# Nanobody substitutions against a DUF302 domain-containing protein

The target was a DUF302 domain-containing protein from Bacteroidota.

Target sequence: METQYTVTHISVKLESGFAEFTRELEAALGRLDVPALTKAGHDAEATTLAIKAMQGEDGMTLFNIEDLGHLLSLNGPSRTAKRYFVGNYLRASQIISTDIRLGLYAPLRVLVYEAEDQTAYAEYDLPSSQFSMFGDELITKSGFGLDTKLKNIITLADEWAKLKN

Starting nanobody, numbered sequentially along the chain: QVQLQESGGGLVQAGGSLRLSCAASGNISNIKLSGWYRQAPGKEREFVAGIRSSGRTKYADSVKGRFTISRDNAKNTVYLQMNSLKPEDTAVYYCAVMDLYISPNEPPTHYWGQGTQVTVSS

Co-folded model of the target and the binder:
Amino acid sequence: METQYTVTHISVKLESGFAEFTRELEAALGRLDVPALTKAGHDAEATTLAIKAMQGEDGMTLFNIEDLGHLLSLNGPSRTAKRYFVGNYLRASQIISTDIRLGLYAPLRVLVYEAEDQTAYAEYDLPSSQFSMFGDELITKSGFGLDTKLKNIITLADEWAKLKN
Amino acid sequence: QVQLQESGGGLVQAGGSLRLSCAASGNISNIKLSGWYRQAPGKEREFVAGIRSSGRTKYADSVKGRFTISRDNAKNTVYLQMNSLKPEDTAVYYCAVMDLYISPNEPPTHYWGQGTQVTVSS
Repeated sequence: METQYTVTHISVKLESGFAEFTRELEAALGRLDVPALTKAGHDAEATTLAIKAMQGEDGMTLFNIEDLGHLLSLNGPSRTAKRYFVGNYLRASQIISTDIRLGLYAPLRVLVYEAEDQTAYAEYDLPSSQFSMFGDELITKSGFGLDTKLKNIITLADEWAKLKN
Repeated sequence: QVQLQESGGGLVQAGGSLRLSCAASGNISNIKLSGWYRQAPGKEREFVAGIRSSGRTKYADSVKGRFTISRDNAKNTVYLQMNSLKPEDTAVYYCAVMDLYISPNEPPTHYWGQGTQVTVSS
């Protein structure tokens, strides 16, 4: 079965540079602690405590970073680009329990790159626009919440990175 | 709307200390970044210190080690402890906050206090 839906794409022209912005974004995000999750096992309370302990600003956790600039060097000069996988682990568990197909869209993806003129951009698809495809009120509401959280952490990192020492 | 009120300025001898306060009121639920700026006569306003809701801080190089920014969330107040003051610290000090209230397509809004004078005599 084939389903089409409309996605809202967000492109943020950053006022700070790529290096400064990515440093501040990474500093604001929590870090996924796989050993702690493994130690908690199947104990729901222990798992919840471990997840809460690893959360960053606004509850956002960094799951992975991929250096796309290095990948691009296979076909030309290296470029400055990073792809971030970010999200809220507790919220993700709730929406995936409601509809397992949400595992495709959680964690969220954010691309940060430097254009040819050295201007940095942060780009992502608006979570609510992706999540609303599944026709579930809880999932759609979670999407709107993540819209705000994603805007906030990107905006804060950019504003903080702009402050000159 | 956010209103900011600075206090704690005044005249002090070089080497002395002052503590500035900035009390925030109004619609303050989305304030995530607060800071202090200063402007000396004939100069541009410059960043002094900033603090995020997470507690992370940043300082201008000219004040590192001498000034400390802190926050009391219960009172919605931001402080600047200024130690080892120098005549070049003489300026009007402004409190500023960044409000992230509003939709994903709106830029953040900055609010400023009216300023408090700090004068450091030699």

All structures and binding outcomes described here were computed, and none was measured in an assay.

## The CDR2 and CDR3 loops

The first candidate, G50L + Y59L + P104R, underperformed the starting design in silico. In CDR2, Leu50 packed against the target's Trp160 and Leu163, where glycine had only grazed Trp160, and position 59 stayed peripheral. In CDR3, Arg104 gained a salt bridge to the target's Asp147, packing on Leu126 and a backbone hydrogen bond to Lys151. However, the binder's Met98, Leu100 and Ser103 lost their respective contacts with the target's Leu156, Thr155 and Lys151. The new interactions may have displaced CDR3, although no single substitution could be blamed. The starting design remained the parent, the best design so far and the basis for the next candidate.

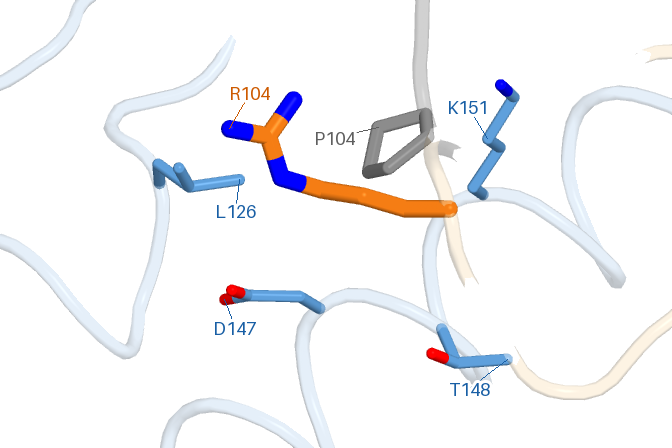
P104R beside the target's Leu126, Asp147 and Lys151, with the old side chain in gray, the new one in orange and target residues in blue. Each close-up shows one of several predicted models, with close polar atoms joined by dashes; the description keeps to bonds found in a majority of the models.

With L100W, predicted affinity was lower than the parent's. Leucine at this CDR3 position had rested against the target's helical Asn152, Thr155 and Leu156. Tryptophan kept the polar neighbors but lost Leu156, suggesting that the broad indole ring could not settle against the hydrophobic part of the site.

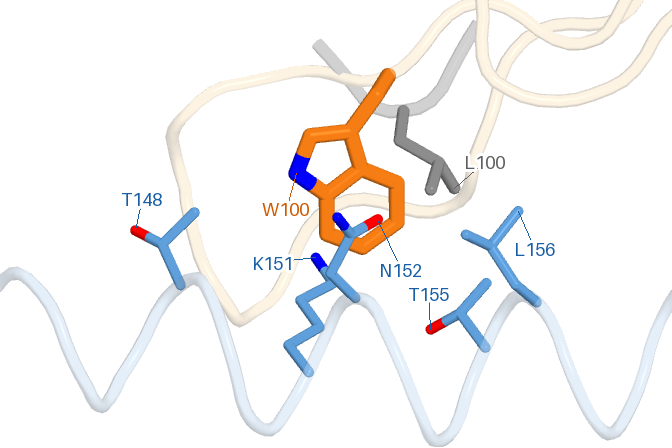
L100W with the target's Asn152, Thr155 and Leu156.

## Around the target's Trp160

L33F + R52W was predicted to be strongly deleterious. In the parent, Leu33 of CDR1 and Arg52 of CDR2 both lay against the target's Trp160, and the arginine also touched Leu156 and formed a salt bridge with Glu57. The candidate could not be placed reliably on the target. Crowding by the aromatic rings was a plausible cause, as was loss of the charge pair.

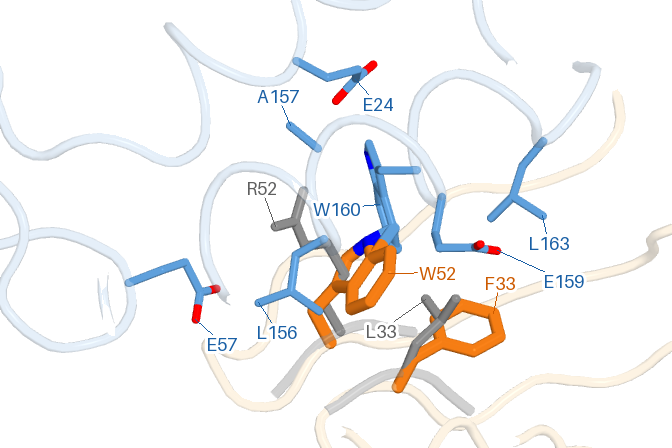
L33F + R52W with the target's Glu57, Leu156 and Trp160.

R52S also had a negative predicted effect, though a smaller one. Serine still touched the target's Trp160, but offered Glu57 only a hydrogen bond and no longer reached Leu156. The binder's Lys32 lost Leu156 too, while Leu33 gained it and Arg56 met the target's Ala27. A short polar side chain probably left this hydrophobic surface poorly covered.

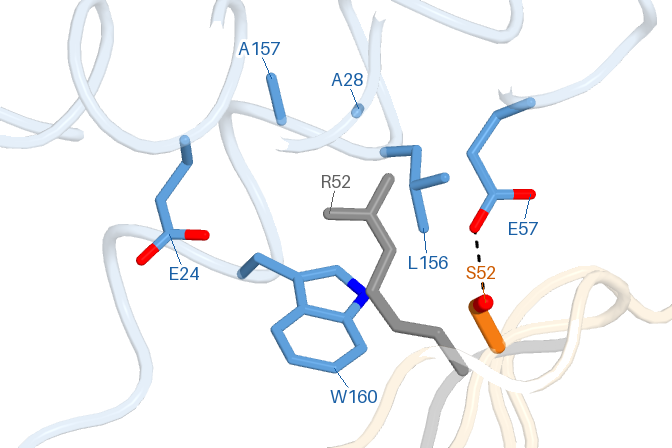
R52S with the target's Glu57, Leu156 and Trp160.

The CDR2 substitution R56K was predicted to be neutral. Lysine preserved the salt bridge to the target's Glu24 and added packing on Trp160. Elsewhere, the binder's Met98 gained the target's Thr155, Tyr101 made a backbone hydrogen bond to Lys151, and Arg52 lost Leu156. Either positive side chain appeared to serve, and the parent was retained.

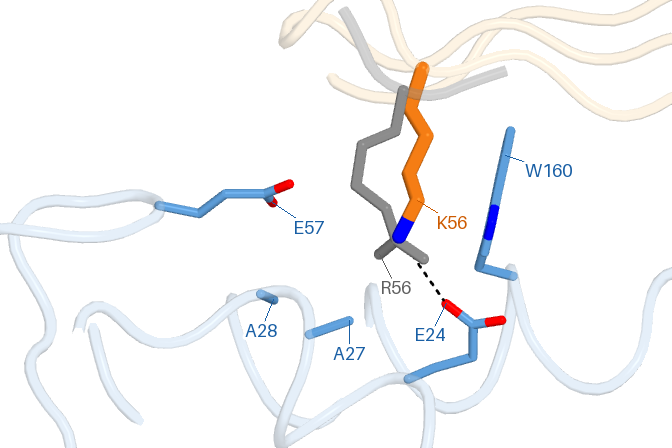
R56K with the target's Glu24, Ala27 and Trp160.

R52E + E106W + P108G underperformed by a wide margin in silico, and no trustworthy complex was obtained. In the parent's CDR3, Glu106 had made a backbone hydrogen bond to the target's Lys151, and Pro108 had leaned on Thr155. Glutamate at position 52 could have repelled the target's Glu57, while glycine could have loosened CDR3, but these effects were not separable.

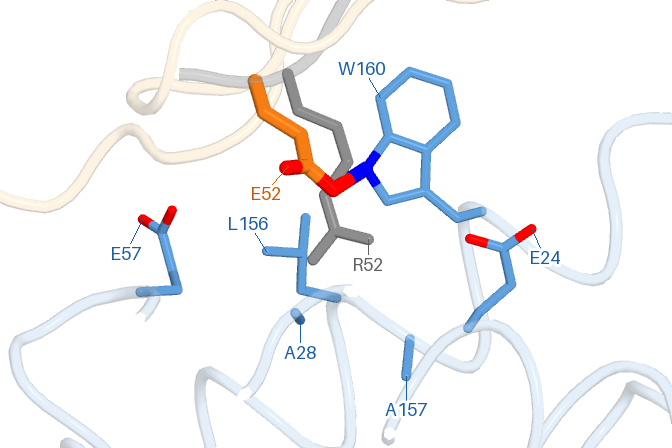
R52E with the target's Glu24, Glu57, Leu156 and Trp160.

R52L + M98L outperformed the parent in silico and replaced it. Leu52 kept the packing on the target's Leu156 and Trp160 but gave up the salt bridge to Glu57, which paired instead with the binder's Lys32. In CDR3, Leu98 touched the target's Glu159 but, unlike methionine, not Leu156. The binder's Leu33 also gained Glu159, whereas Ser54 lost Glu57 and Ser103 lost its backbone hydrogen bond to Lys151. One reading was that leucine suited the nonpolar surface while another residue took over the charge pairing, although the credit belonged to both substitutions jointly.

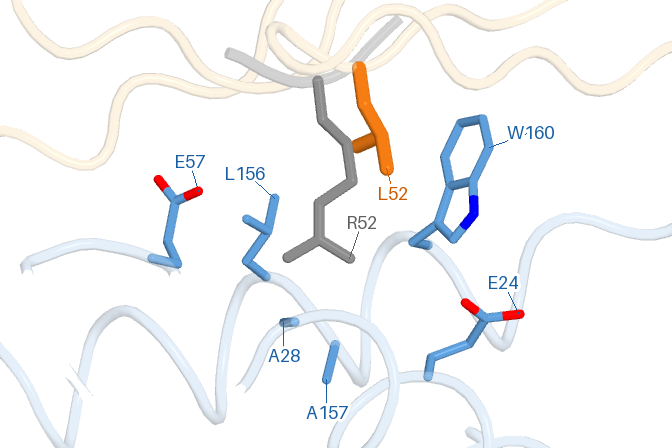
R52L with the target's Glu57, Leu156 and Trp160.

For G50Y + L52F, predicted affinity was far lower than that of the new parent. Gly50 and Leu52 had both faced the target's Trp160, the glycine only just touching it. With aromatic rings at both CDR2 positions, the binding orientation became uncertain, possibly because there was too little room beside the target's own ring.

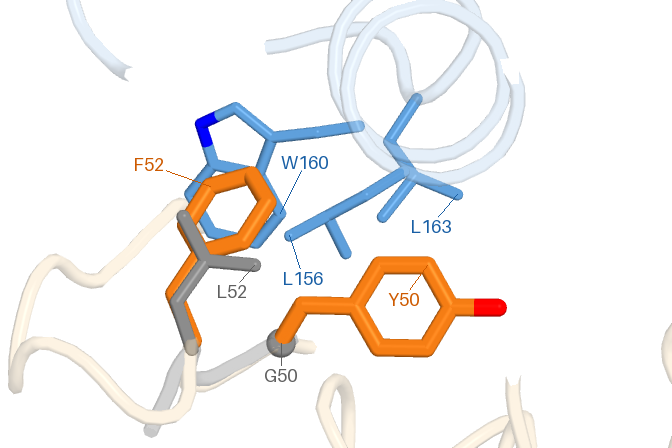
G50Y + L52F laid onto the parent's pose, with the target's Leu156, Trp160 and Leu163.

## The interface margins and CDR1

I51L + Y59S was predicted to be harmless but offered no gain, so the parent stood. Before and after substitution, binder position 51 only brushed the target's Trp160, and position 59 only brushed Lys164 and Asn165. Such marginal contact was consistent with the tolerance of these CDR2 changes.

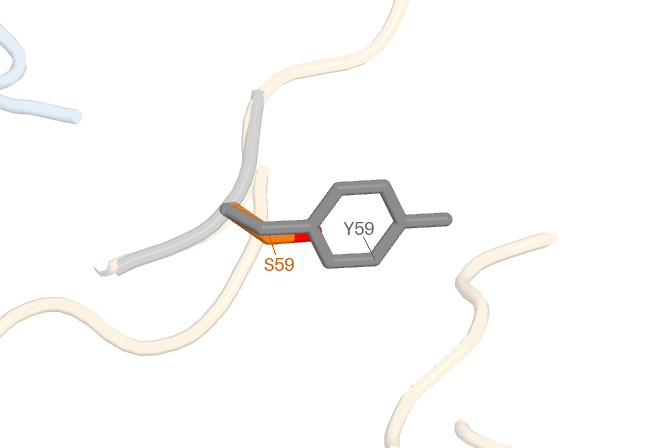
Y59S, with no target residue near enough to be drawn.

K32R, in CDR1, left predicted affinity essentially unchanged and was not adopted. Arginine retained lysine's salt bridge to the target's Glu57 and its packing on Leu156, and added a salt bridge to Asp58. The extra pairing may have been worth little because exposed charges are already well stabilized by water.

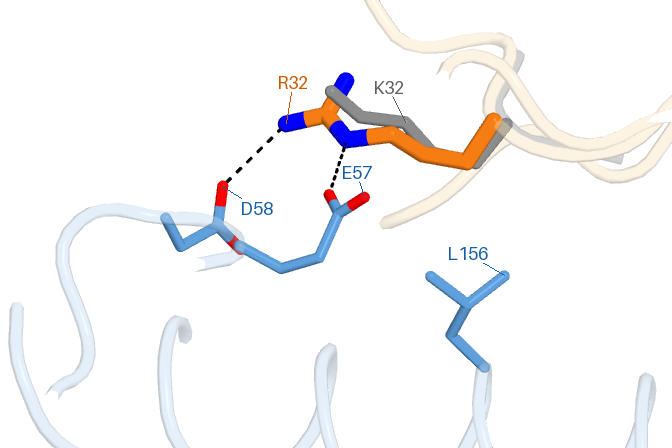
K32R with the target's Glu57, Asp58 and Leu156.

The predicted effect of P104A was negligible, and proline was kept. At this CDR3 position, proline had skimmed the target's Lys151 and alanine skimmed Thr148. Neither side chain appeared to contribute much in this parent.

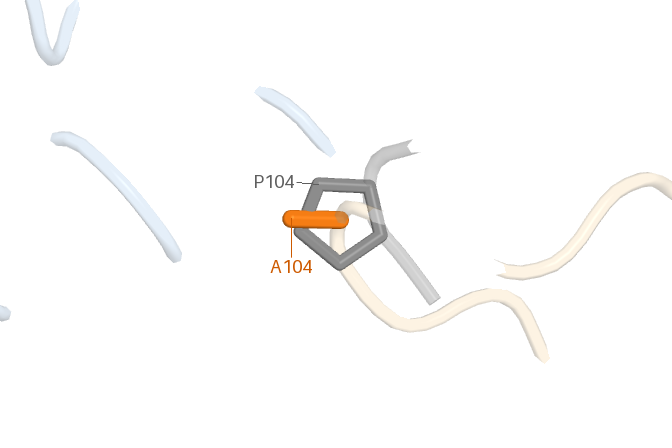
P104A, shown without target residues because none lies close enough.

L33I performed on a par with the parent in silico and was likewise set aside. Isoleucine stayed against the target's Leu156, Glu159 and Trp160 but no longer reached Leu163, and the binder's Lys32 lost Leu156. An aliphatic side chain of the same size seemed sufficient here despite its different branching.

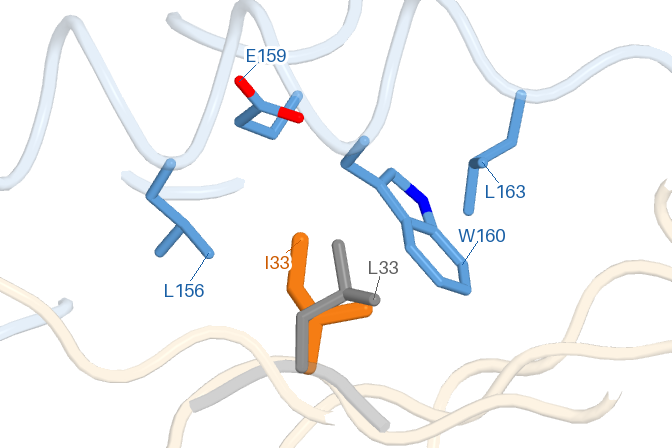
L33I with the target's Leu156, Glu159, Trp160 and Leu163.

## CDR3 along the target helix

Y101A was predicted to be beneficial and became the parent. Tyrosine had made no persistent contact with the target, whereas Ala101 formed a backbone hydrogen bond to its Asn152. The binder's Leu98 gained the target's Leu156, Pro104 gained Phe144 and Pro108 gained Lys151, although Leu100 lost Thr155. Because the new hydrogen bond came from the main chain and the other gains were spread along CDR3, removing the ring probably allowed the loop to sit better against the helix.

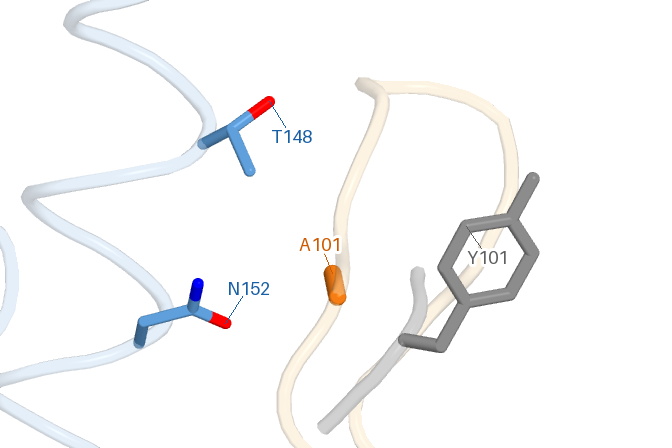
Y101A with the target's Thr148 and Asn152.

The predicted effect of L98Y + P108A was negative. Tyr98 hydrogen-bonded to the target's Glu159 and packed on it and Thr155, but lacked leucine's contact with Leu156. Ala108 retained only a faint touch on Thr155, where proline had packed against both that residue and Lys151. The binder's Pro104 exchanged packing on Phe144 for a backbone hydrogen bond to Lys151, while Leu52 regained Leu156 and Leu100 regained Thr155. The added hydrogen bonds apparently did not make up for the lost nonpolar contacts, though either substitution could have been responsible.

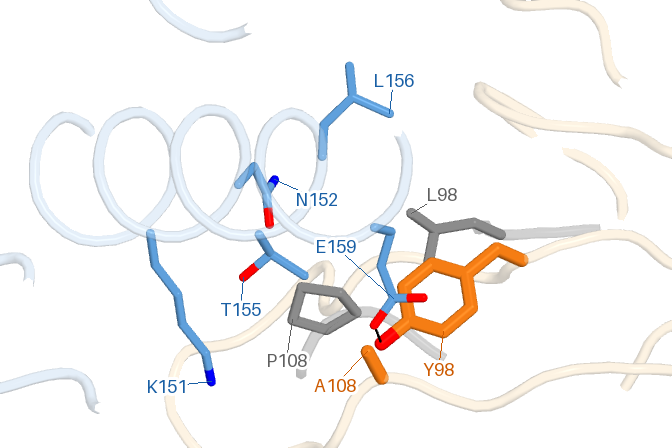
L98Y + P108A with the target's Lys151, Thr155, Leu156 and Glu159.

## CDR2 and its neighbors

I51A + L52T + S103G was predicted to be very harmful. The substituted positions kept their partners: Thr52 packed on the target's Trp160, Ala51 grazed it, and Gly103 grazed Thr148. The losses lay elsewhere, with the binder's Lys32 and Leu98 leaving Leu156 and Pro104 leaving Phe144. Smaller side chains may have weakened the support for the loops, but the contacts did not fully explain so large a decline.

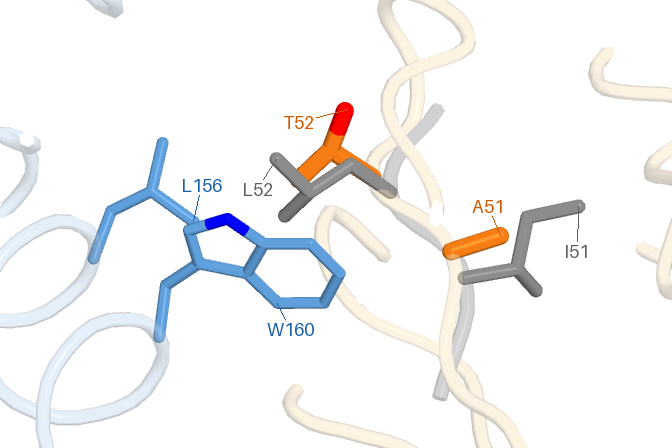
I51A + L52T with the target's Leu156 and Trp160.

On its own, L52V underperformed the parent in silico. Valine still packed on the target's Trp160, but the binder's Leu98 lost Leu156 and Pro108 lost Lys151. New contacts from Lys32 to the target's Asp58 (a salt bridge), Ser53 to Glu57 (a hydrogen bond) and Arg56 to Ala27 did not compensate. The shorter, beta-branched side chain may have shifted the binder toward CDR2 at the expense of CDR3, implying that shape mattered here as well as hydrophobicity.

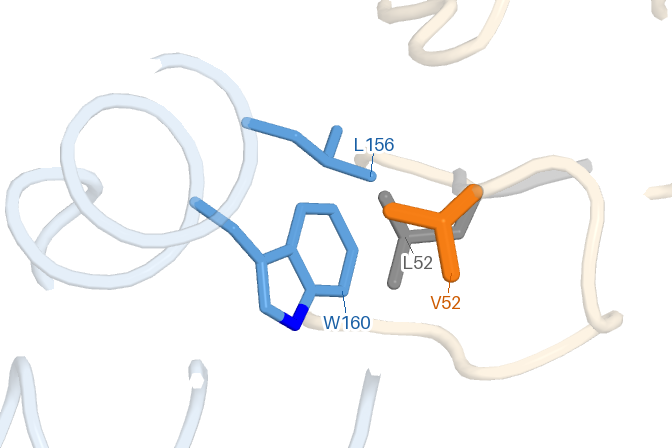
L52V with the target's Leu156 and Trp160.

Predicted affinity was higher with Y59Q + D99S + I102R, which was carried forward as the parent. Position 59 in CDR2 remained at the fringe of the target's Asn165. In CDR3, position 99 still had no lasting target contact, and position 102 still only brushed Thr148. The contacts therefore did not explain the gain. Removing an acid and adding a base might have suited the target's acidic residues at long range, but no substitution was tested alone.

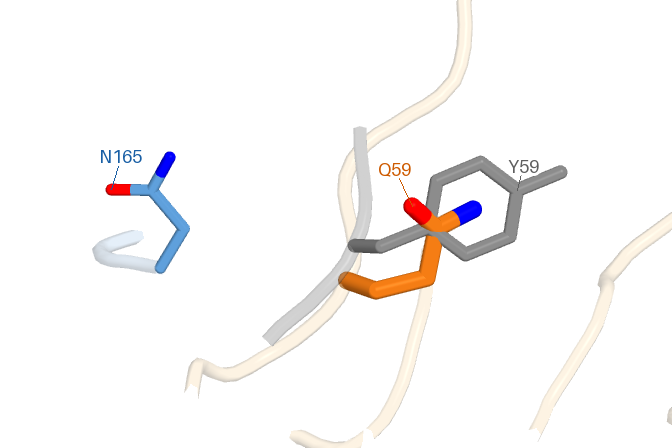
Y59Q with the target's Asn165.

K58R was predicted to be neutral and was not retained. Lysine at this CDR2 position had packed on the target's Trp160 and Leu163 and hydrogen-bonded to the backbone of each. Arginine kept the interactions with Trp160 but traded those with Leu163 for a salt bridge to Glu24, apparently an even exchange.

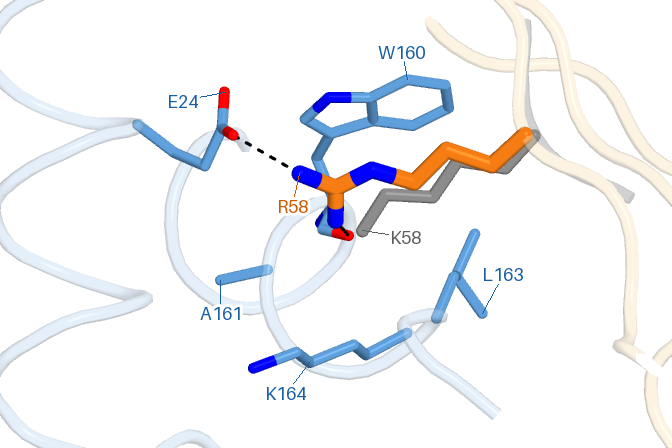
K58R with the target's Glu24, Trp160 and Leu163.

## What the target asked of a binder

The best design carried R52L + Y59Q + M98L + D99S + Y101A + I102R. It far outperformed the starting nanobody in silico, and its interface was modelled with confidence.

Its sequence was: QVQLQESGGGLVQAGGSLRLSCAASGNISNIKLSGWYRQAPGKEREFVAGILSSGRTKQADSVKGRFTISRDNAKNTVYLQMNSLKPEDTAVYYCAVLSLARSPNEPPTHYWGQGTQVTVSS

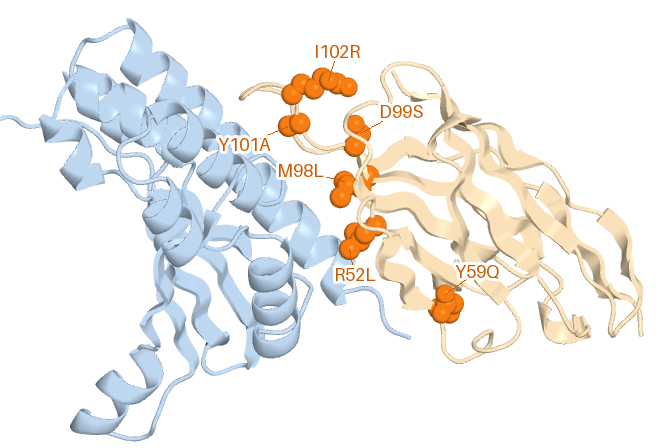
The whole final complex, with the target in pale blue, the binder in pale orange and side chains that differ from the start as orange spheres.

The predictions favored medium-sized aliphatic side chains over the target's Leu156, Trp160 and Leu163. Leucine at binder positions 33, 52, 98 and 100 covered this surface, with the framework's Phe47 against Leu163, and isoleucine was an acceptable alternative at 33. Along the helix, they favored alanine over tyrosine at binder position 101, where the backbone bonded to the target's Asn152. The best design also kept Pro104 on the target's Phe144, Pro108 on Lys151 and Thr155, and His110 hydrogen-bonded to Glu159.

Around this core, the predictions accepted either lysine or arginine at binder positions 32, 56 and 58. In the best design these faced the target's Glu57, its Glu24, and the backbone of Trp160 and Leu163, respectively. Additional salt bridges brought no evident benefit, and position 59 tolerated polar replacements.

The predictions argued against shortening Leu52 to valine, placing serine there, or enlarging Leu100 to tryptophan. Every candidate that introduced an aromatic ring at binder position 33, 50, 52 or 98, removed Pro108, or placed an acid at 52 also underperformed in silico, although those changes always came with others. Overall, the modelled target favored close aliphatic packing bordered by positive charges, with CDR3 seated along its helix.